Interviewer: The target is the DUF2380 domain-containing protein from Paracoccus.

Target sequence: MRLFLALLLTLMPLEAAAQPVAILPVKLLDTSHEARDQRADHDRRLALMAEVIAAELGDTVAITPEDVATCQPETTECLLALARDKGADQALFIVTQKTSTLILQMFANLVDVQTGAPILSRNLNFRGDNDDSWRRAARFLARDIQPD

Starting minibinder: ETEFQKLLKKLKPFAKQYIKDNKDDDDSDDTITAKNHVDSANRFIDAVENPKDKELWVDSLVMQGQTKQALDLLAKSGDPEIIALKKQFDRLQ

Predicted starting complex, target first:
């Protein structure tokens, strides 16, 4: 028993480094009905959110839009297989919903890649359709899904 | 028809009544929460009934989050039926 304790202490740092989270591209659901075409700004801010979340979580692997495009149809099962192929044990699914220029929300599920079971769900409301507001929302979301 | 879909159908009239009762406060965060739930419920049911592609996960994730916020809001009234729906929702998660 005491010999196993010494061995476990030498292995614990290795196991902590072996469980990356796959970061899927952030999806936009735009129900604002704004007449102006904002696709370029939205695409840039969605990419910014993914970058911020990955930086905050630290131990991540990126799933690119090009990777996702291989899923036809884009099912949860296919997306989890992408995460598995990248060596992740967990996958983070995120939707940003824009209901107006002032009112936005983020919805996130952290999912076990092997079982497909939900690990946690988070949501937040934020205001402001600009780079700073989207960046701050992504940072808060990432900190809210981390263990303390 | 799933248990979650049945819950959404029972909850939607309460959200619509909240919107109707609060028309003078149409821009409040609470009234917007109720509106977002109704919109998300309609989008989710349509996506389930008209599965042209398999990208249902987006509408499902949004609907779960909007339903949680709507239940948290509407249960403040103390209505026993809404509180029972909130308990049912928590069991489905």

Designer: Every structure and outcome here is computed rather than measured.

Interviewer: The first candidate is Asn36Leu+Lys68Gln. What do those binder residues touch?

Designer: Asn36, in helix 2, grazes the target's Thr99 and Gln105; Lys68, in helix 3, grazes its Asn123. The pair is predicted to improve binding and becomes the running best. Leu36 rests against Thr99, plausibly suiting its methyl group, while Gln68 has no lasting contact. Neither mutation can take sole credit.

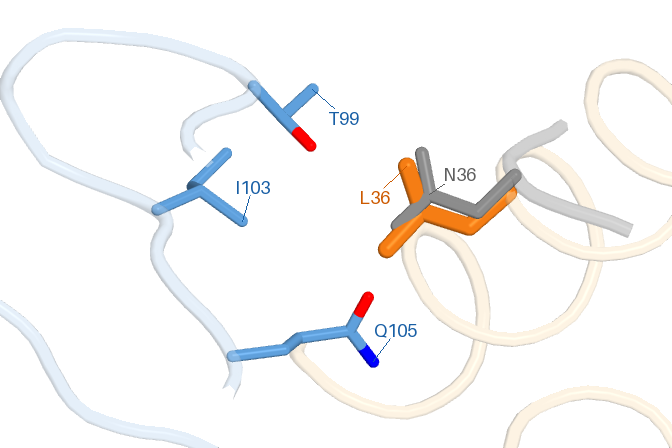
Asn36Leu near Thr99, Ile103 and Gln105, with the old side chain gray, the new orange and target residues blue. Dashes in these pictures mark polar contacts in a single prediction; the text follows the consensus of the predictions, so the two can differ.

Interviewer: What about Lys52Asp+Leu61Val?

Designer: Lys52, in a loop, has no regular partner. Leu61, in helix 3, covers the target's strand residues Phe93, Ile94, Val95, Phe107, Ala108 and Asn109. This candidate ranks worse. Asp52 stays free, and the shorter Val61 reaches only Val95, Phe107 and Asn109, though that loss may not be the cause.

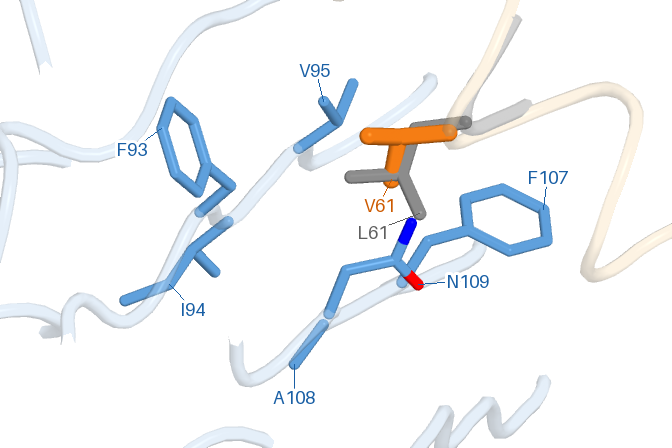
Leu61Val beside target Phe93, Val95 and Phe107.

Interviewer: And Arg43Ile+Trp57Arg+Gln66Ile?

Designer: Arg43, in helix 2, brushes the target's Leu29, Thr31 and Gln97. In helix 3, Trp57 lies against target Lys27, Leu79, Phe93 and Val95 and hydrogen-bonds to Glu74, while Gln66 bonds to Gln97 and Gln105 and touches Phe107. The candidate is predicted to bind far worse, with no reliable placement. Burying arginine among greasy residues and removing glutamine's hydrogen bonds could both hurt.

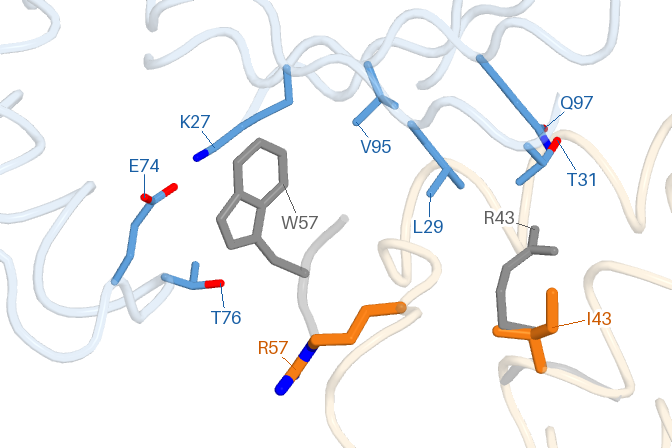
Trp57Arg and Arg43Ile overlaid on the earlier pose, near target Lys27, Leu29 and Glu74.

Interviewer: How does Ser40Asn+Glu55Thr+Leu61Val fare?

Designer: Ser40, in helix 2, skims the target's Gln97, loop residue Glu55 touches its like-charged Glu74, and Leu61 covers the strands. The prediction is about level, so the running best stays. Asn40 bonds to Gln97 and Thr55 removes the charge clash, but Val61 loses Phe93 and Ile94. The binder's Gln66 also loses its hydrogen bonds, and its Val62 leaves target Leu29. Gains and losses may cancel.

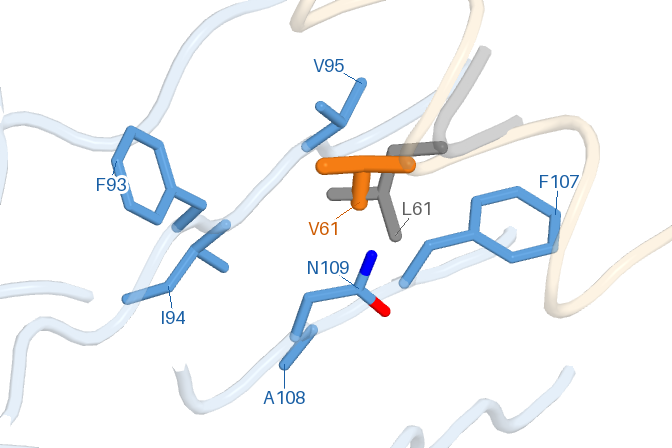
Leu61Val with target Val95, Phe107 and Ala108.

Interviewer: What happens with Thr33Ser+Leu61Val?

Designer: Thr33, in helix 2, only grazes the target's Asn125, while Leu61 has its broad footprint. The pair comes out behind in the prediction. Ser33 holds no contact and Val61 gives up Phe93, Ile94 and Ala108, so thinner packing may contribute.

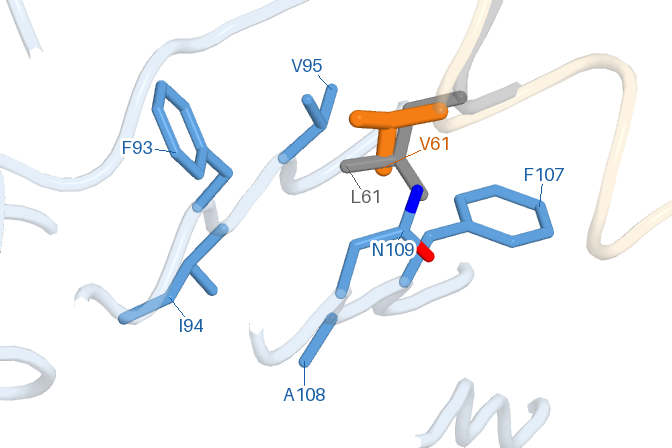
Leu61Val facing target Phe93, Ile94 and Ala108.

Interviewer: And Leu36Arg+Trp57Tyr?

Designer: Leu36 leans on the target's Thr99, and Trp57 occupies the patch between Lys27 and Phe93. This is expected to reduce affinity sharply, although Arg36 hydrogen-bonds to Thr99 and Gln105. Tyr57 keeps the Glu74 bond but loses Val95, so the smaller ring may fill the patch less well.

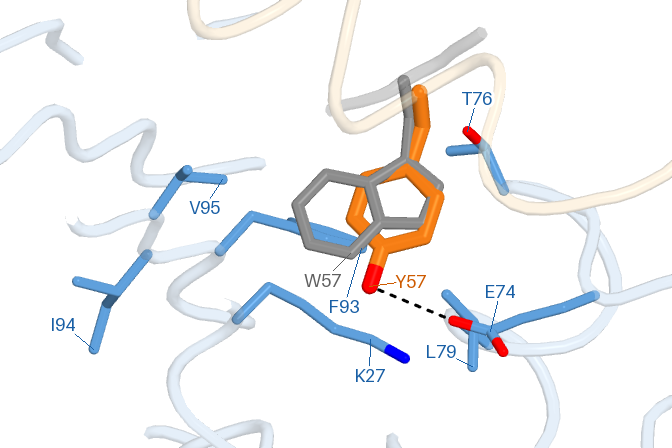
Trp57Tyr among target Lys27, Glu74, Phe93 and Val95.

Interviewer: What does Asp53Gln+Gln64Asn do?

Designer: Loop residue Asp53 brushes the target's Pro73, and Gln64, in helix 3, brushes its Asn109. The candidate ranks far worse and has no dependable bound structure. Such faint contacts don't explain that.

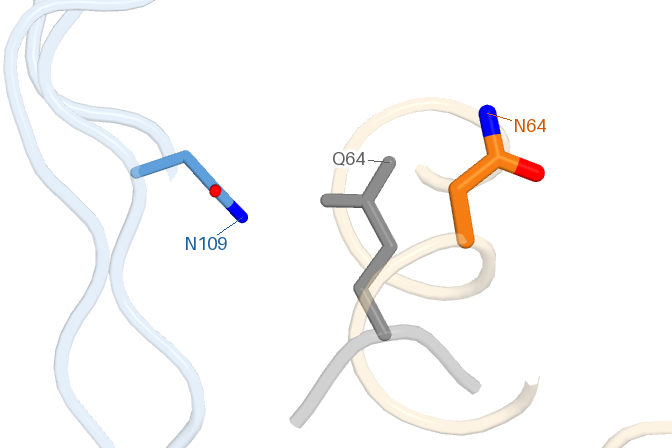
Gln64Asn beside target Asn109.

Interviewer: How about Gln64Lys+Gly65Ser?

Designer: Gln64 skims the target's Asn109, and Gly65 sits just off its Phe107 and Asn123. The pair is predicted to impair binding. Lys64 finds no partner. Ser65 touches Phe107 and bonds to Asn123, but the binder's Leu61 loses Ile94 and Ala108, and its Gln69 loses a bond to Gln105. A side chain at 65 may nudge the helix away.

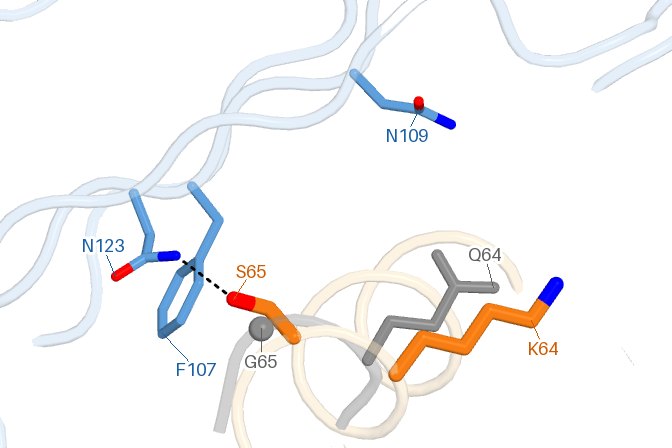
Gly65Ser and Gln64Lys near target Phe107, Asn109 and Asn123.

Interviewer: And Glu55Gln+Asp59Phe+Leu61Phe?

Designer: Glu55 adjoins the target's Glu74, Asp59 in helix 3 grazes its Leu29, and Leu61 sits on the strands. This falls far behind in the prediction, with no trustworthy docking. The added rings might crowd the helix against the sheet.

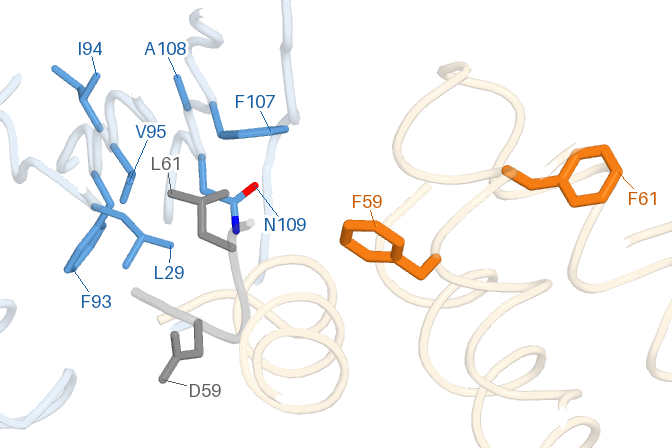
Leu61Phe and Asp59Phe overlaid on the earlier pose, near target Leu29, Phe93 and Phe107.

Interviewer: What of Glu55Asp+Leu61Met+Gly65Asn?

Designer: Glu55 meets the target's Glu74, while Leu61 and Gly65 both face its Phe107. The candidate is predicted to bind much worse. Asp55 forms a salt bridge with Lys27, though still near Glu74, and Met61 keeps leucine's contacts. Asn65 presses on Phe107, and the binder's Gln69 loses its packing with Asn123 and bond to Asn125, again suggesting little room at 65.

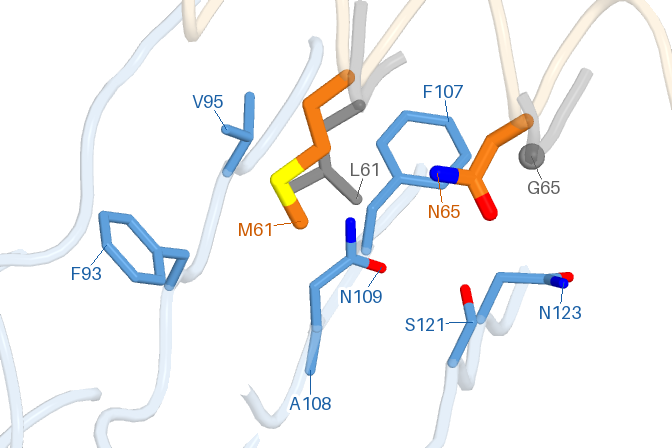
Leu61Met and Gly65Asn near target Phe93, Phe107 and Asn123.

Interviewer: How does Asp29His+Ile32Val+Gln66Asp compare?

Designer: In helix 2, the binder's Asp29 forms a salt bridge with target Arg127, and Ile32 touches target Ile103. Gln66 bonds to Gln97 and Gln105. The candidate ranks worse. Val32 and Asp66 keep those partners, but His29 trades the salt bridge for a hydrogen bond to Asn125, one plausible cost.

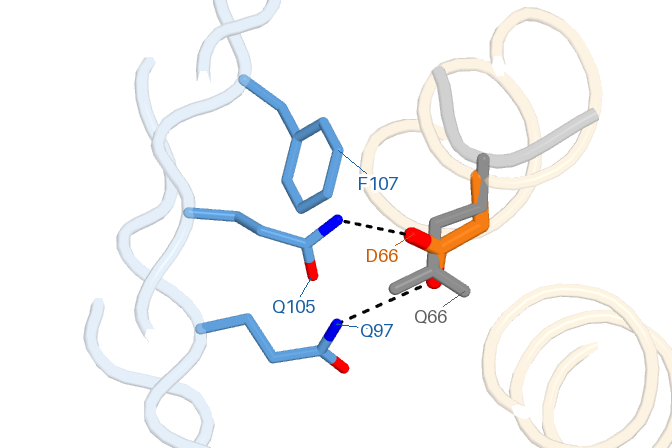
Gln66Asp with target Gln97, Gln105 and Phe107.

Interviewer: And Asp53Glu+Glu55His+Gln66Glu?

Designer: Asp53 skims the target's Pro73, Glu55 touches its Glu74, and Gln66 links its Gln97 and Gln105. A large drop in affinity is expected. Glu53 is unengaged and His55 still touches Glu74. Glu66 keeps Phe107 but loses its hydrogen bonds, perhaps leaving a poorly satisfied charge at the interface.

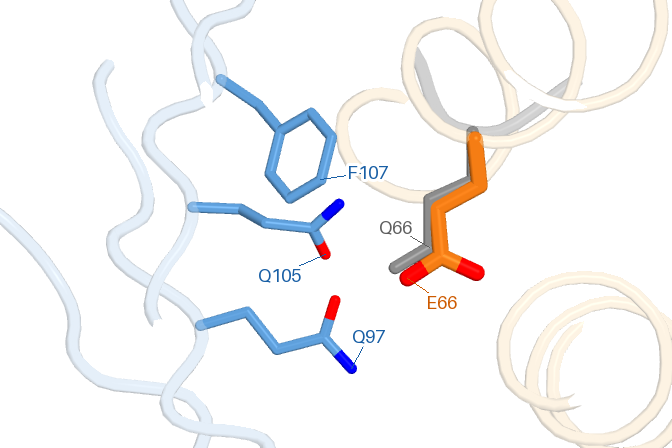
Gln66Glu facing target Gln97, Gln105 and Phe107.

Interviewer: What about Thr33Ser+Ser60Glu+Leu61Val?

Designer: Thr33 grazes the target's Asn125, Ser60 in helix 3 has no regular partner, and Leu61 spans the strands. This comes out ahead in the prediction and becomes the running best. Val61 touches Val95, Phe107 and Asn109, while Ser33 and Glu60 hold no contacts. Thr33Ser+Leu61Val alone ranks worse, so Ser60Glu makes the difference in this setting. Contacts don't explain why, though glutamate may stabilize the helix better than serine.

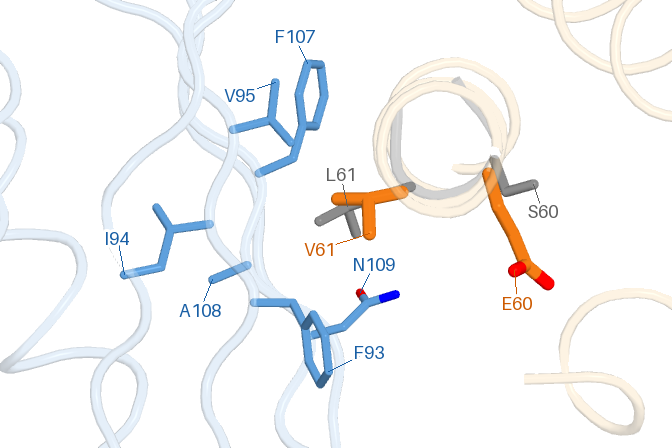
Leu61Val and Ser60Glu near target Val95, Phe107 and Asn109.

Interviewer: And Leu36Ile+Arg43Leu?

Designer: Leu36 rests against the target's Thr99, and Arg43 brushes its Leu29 and Thr31. The pair ranks far worse. Ile36 keeps Thr99 and Leu43 still skims Thr31, so the contacts offer little explanation.

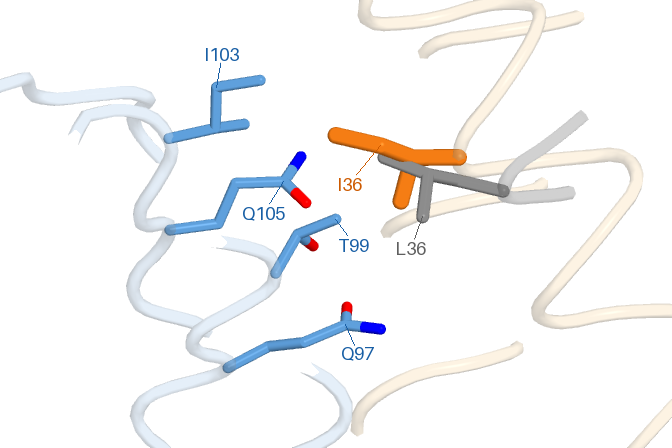
Leu36Ile near target Thr99, Ile103 and Gln105.

Interviewer: How does Asp29Tyr+Trp57Met+Val62Met do?

Designer: Asp29 pairs with the target's Arg127, Trp57 fills its patch, and Val62, in helix 3, touches target Leu29, Val95 and Phe107. This is predicted to impair binding severely, and no credible complex emerges. Losing the salt bridge and the large ring together may be too much.

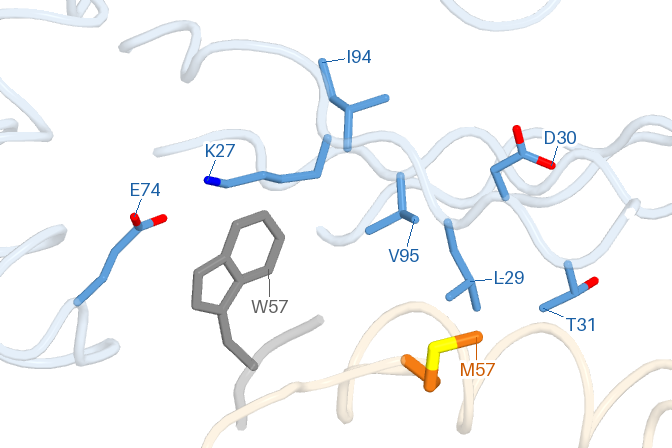
Trp57Met overlaid on the earlier pose, near target Lys27, Glu74 and Val95.

Interviewer: And Arg43Phe+Gln93Asn?

Designer: Arg43 grazes the target's Leu29 and Thr31, and the binder's terminal Gln93 grazes its Pro118 and Ser121. The pair is predicted to bind far worse. Phe43 has no lasting contact and Asn93 only skims Pro118, small changes that leave the drop unexplained.

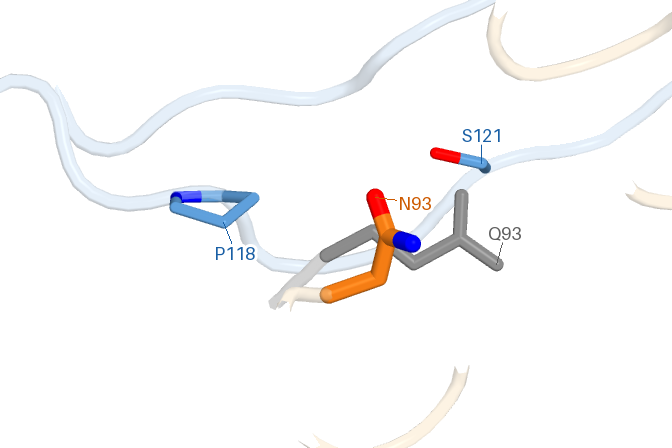
Gln93Asn near target Pro118 and Ser121.

Interviewer: Which design is best overall?

Designer: The one carrying Thr33Ser+Asn36Leu+Ser60Glu+Leu61Val+Lys68Gln. It ranks far better than the start, with a confidently predicted interface.

Final sequence: ETEFQKLLKKLKPFAKQYIKDNKDDDDSDDTISAKLHVDSANRFIDAVENPKDKELWVDEVVMQGQTQQALDLLAKSGDPEIIALKKQFDRLQ

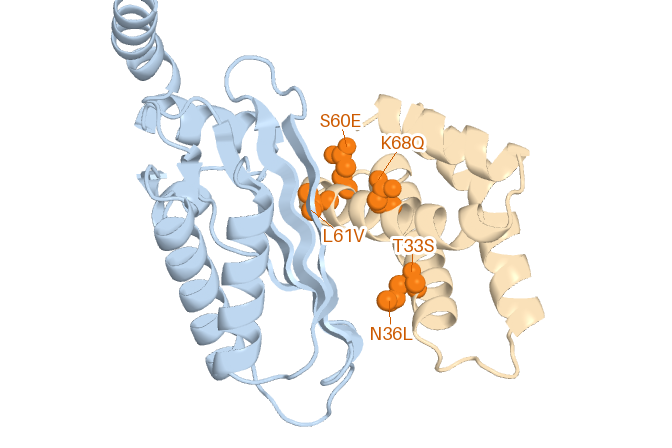
The final complex, target pale blue and binder pale orange, with side chains that differ from the start as orange spheres.

Interviewer: What does this target want from a binder?

Designer: The predictions favor a helix laying hydrophobic side chains across the target's strands: tryptophan at 57 against Lys27, Leu79, Phe93 and Val95, valines at 58 and 62, and leucine at 61, or valine in a design with Glu60. Glutamines at 64, 66 and 69 supply hydrogen bonds to the target's Asn109, Gln97, Gln105, Asn123 and Asn125. From helix 2, the predictions favor Asp29 opposite target Arg127, Ile32 against Ile103 and Leu36 against Thr99. In the final model, the binder's Glu55 also pairs with target Lys27.

Candidates that replace the binder's Trp57, Gln66, Asp29 or Arg43, or add a side chain at Gly65, all rank worse. Those mutations always come with others, so avoiding them is a precaution rather than a firm rule.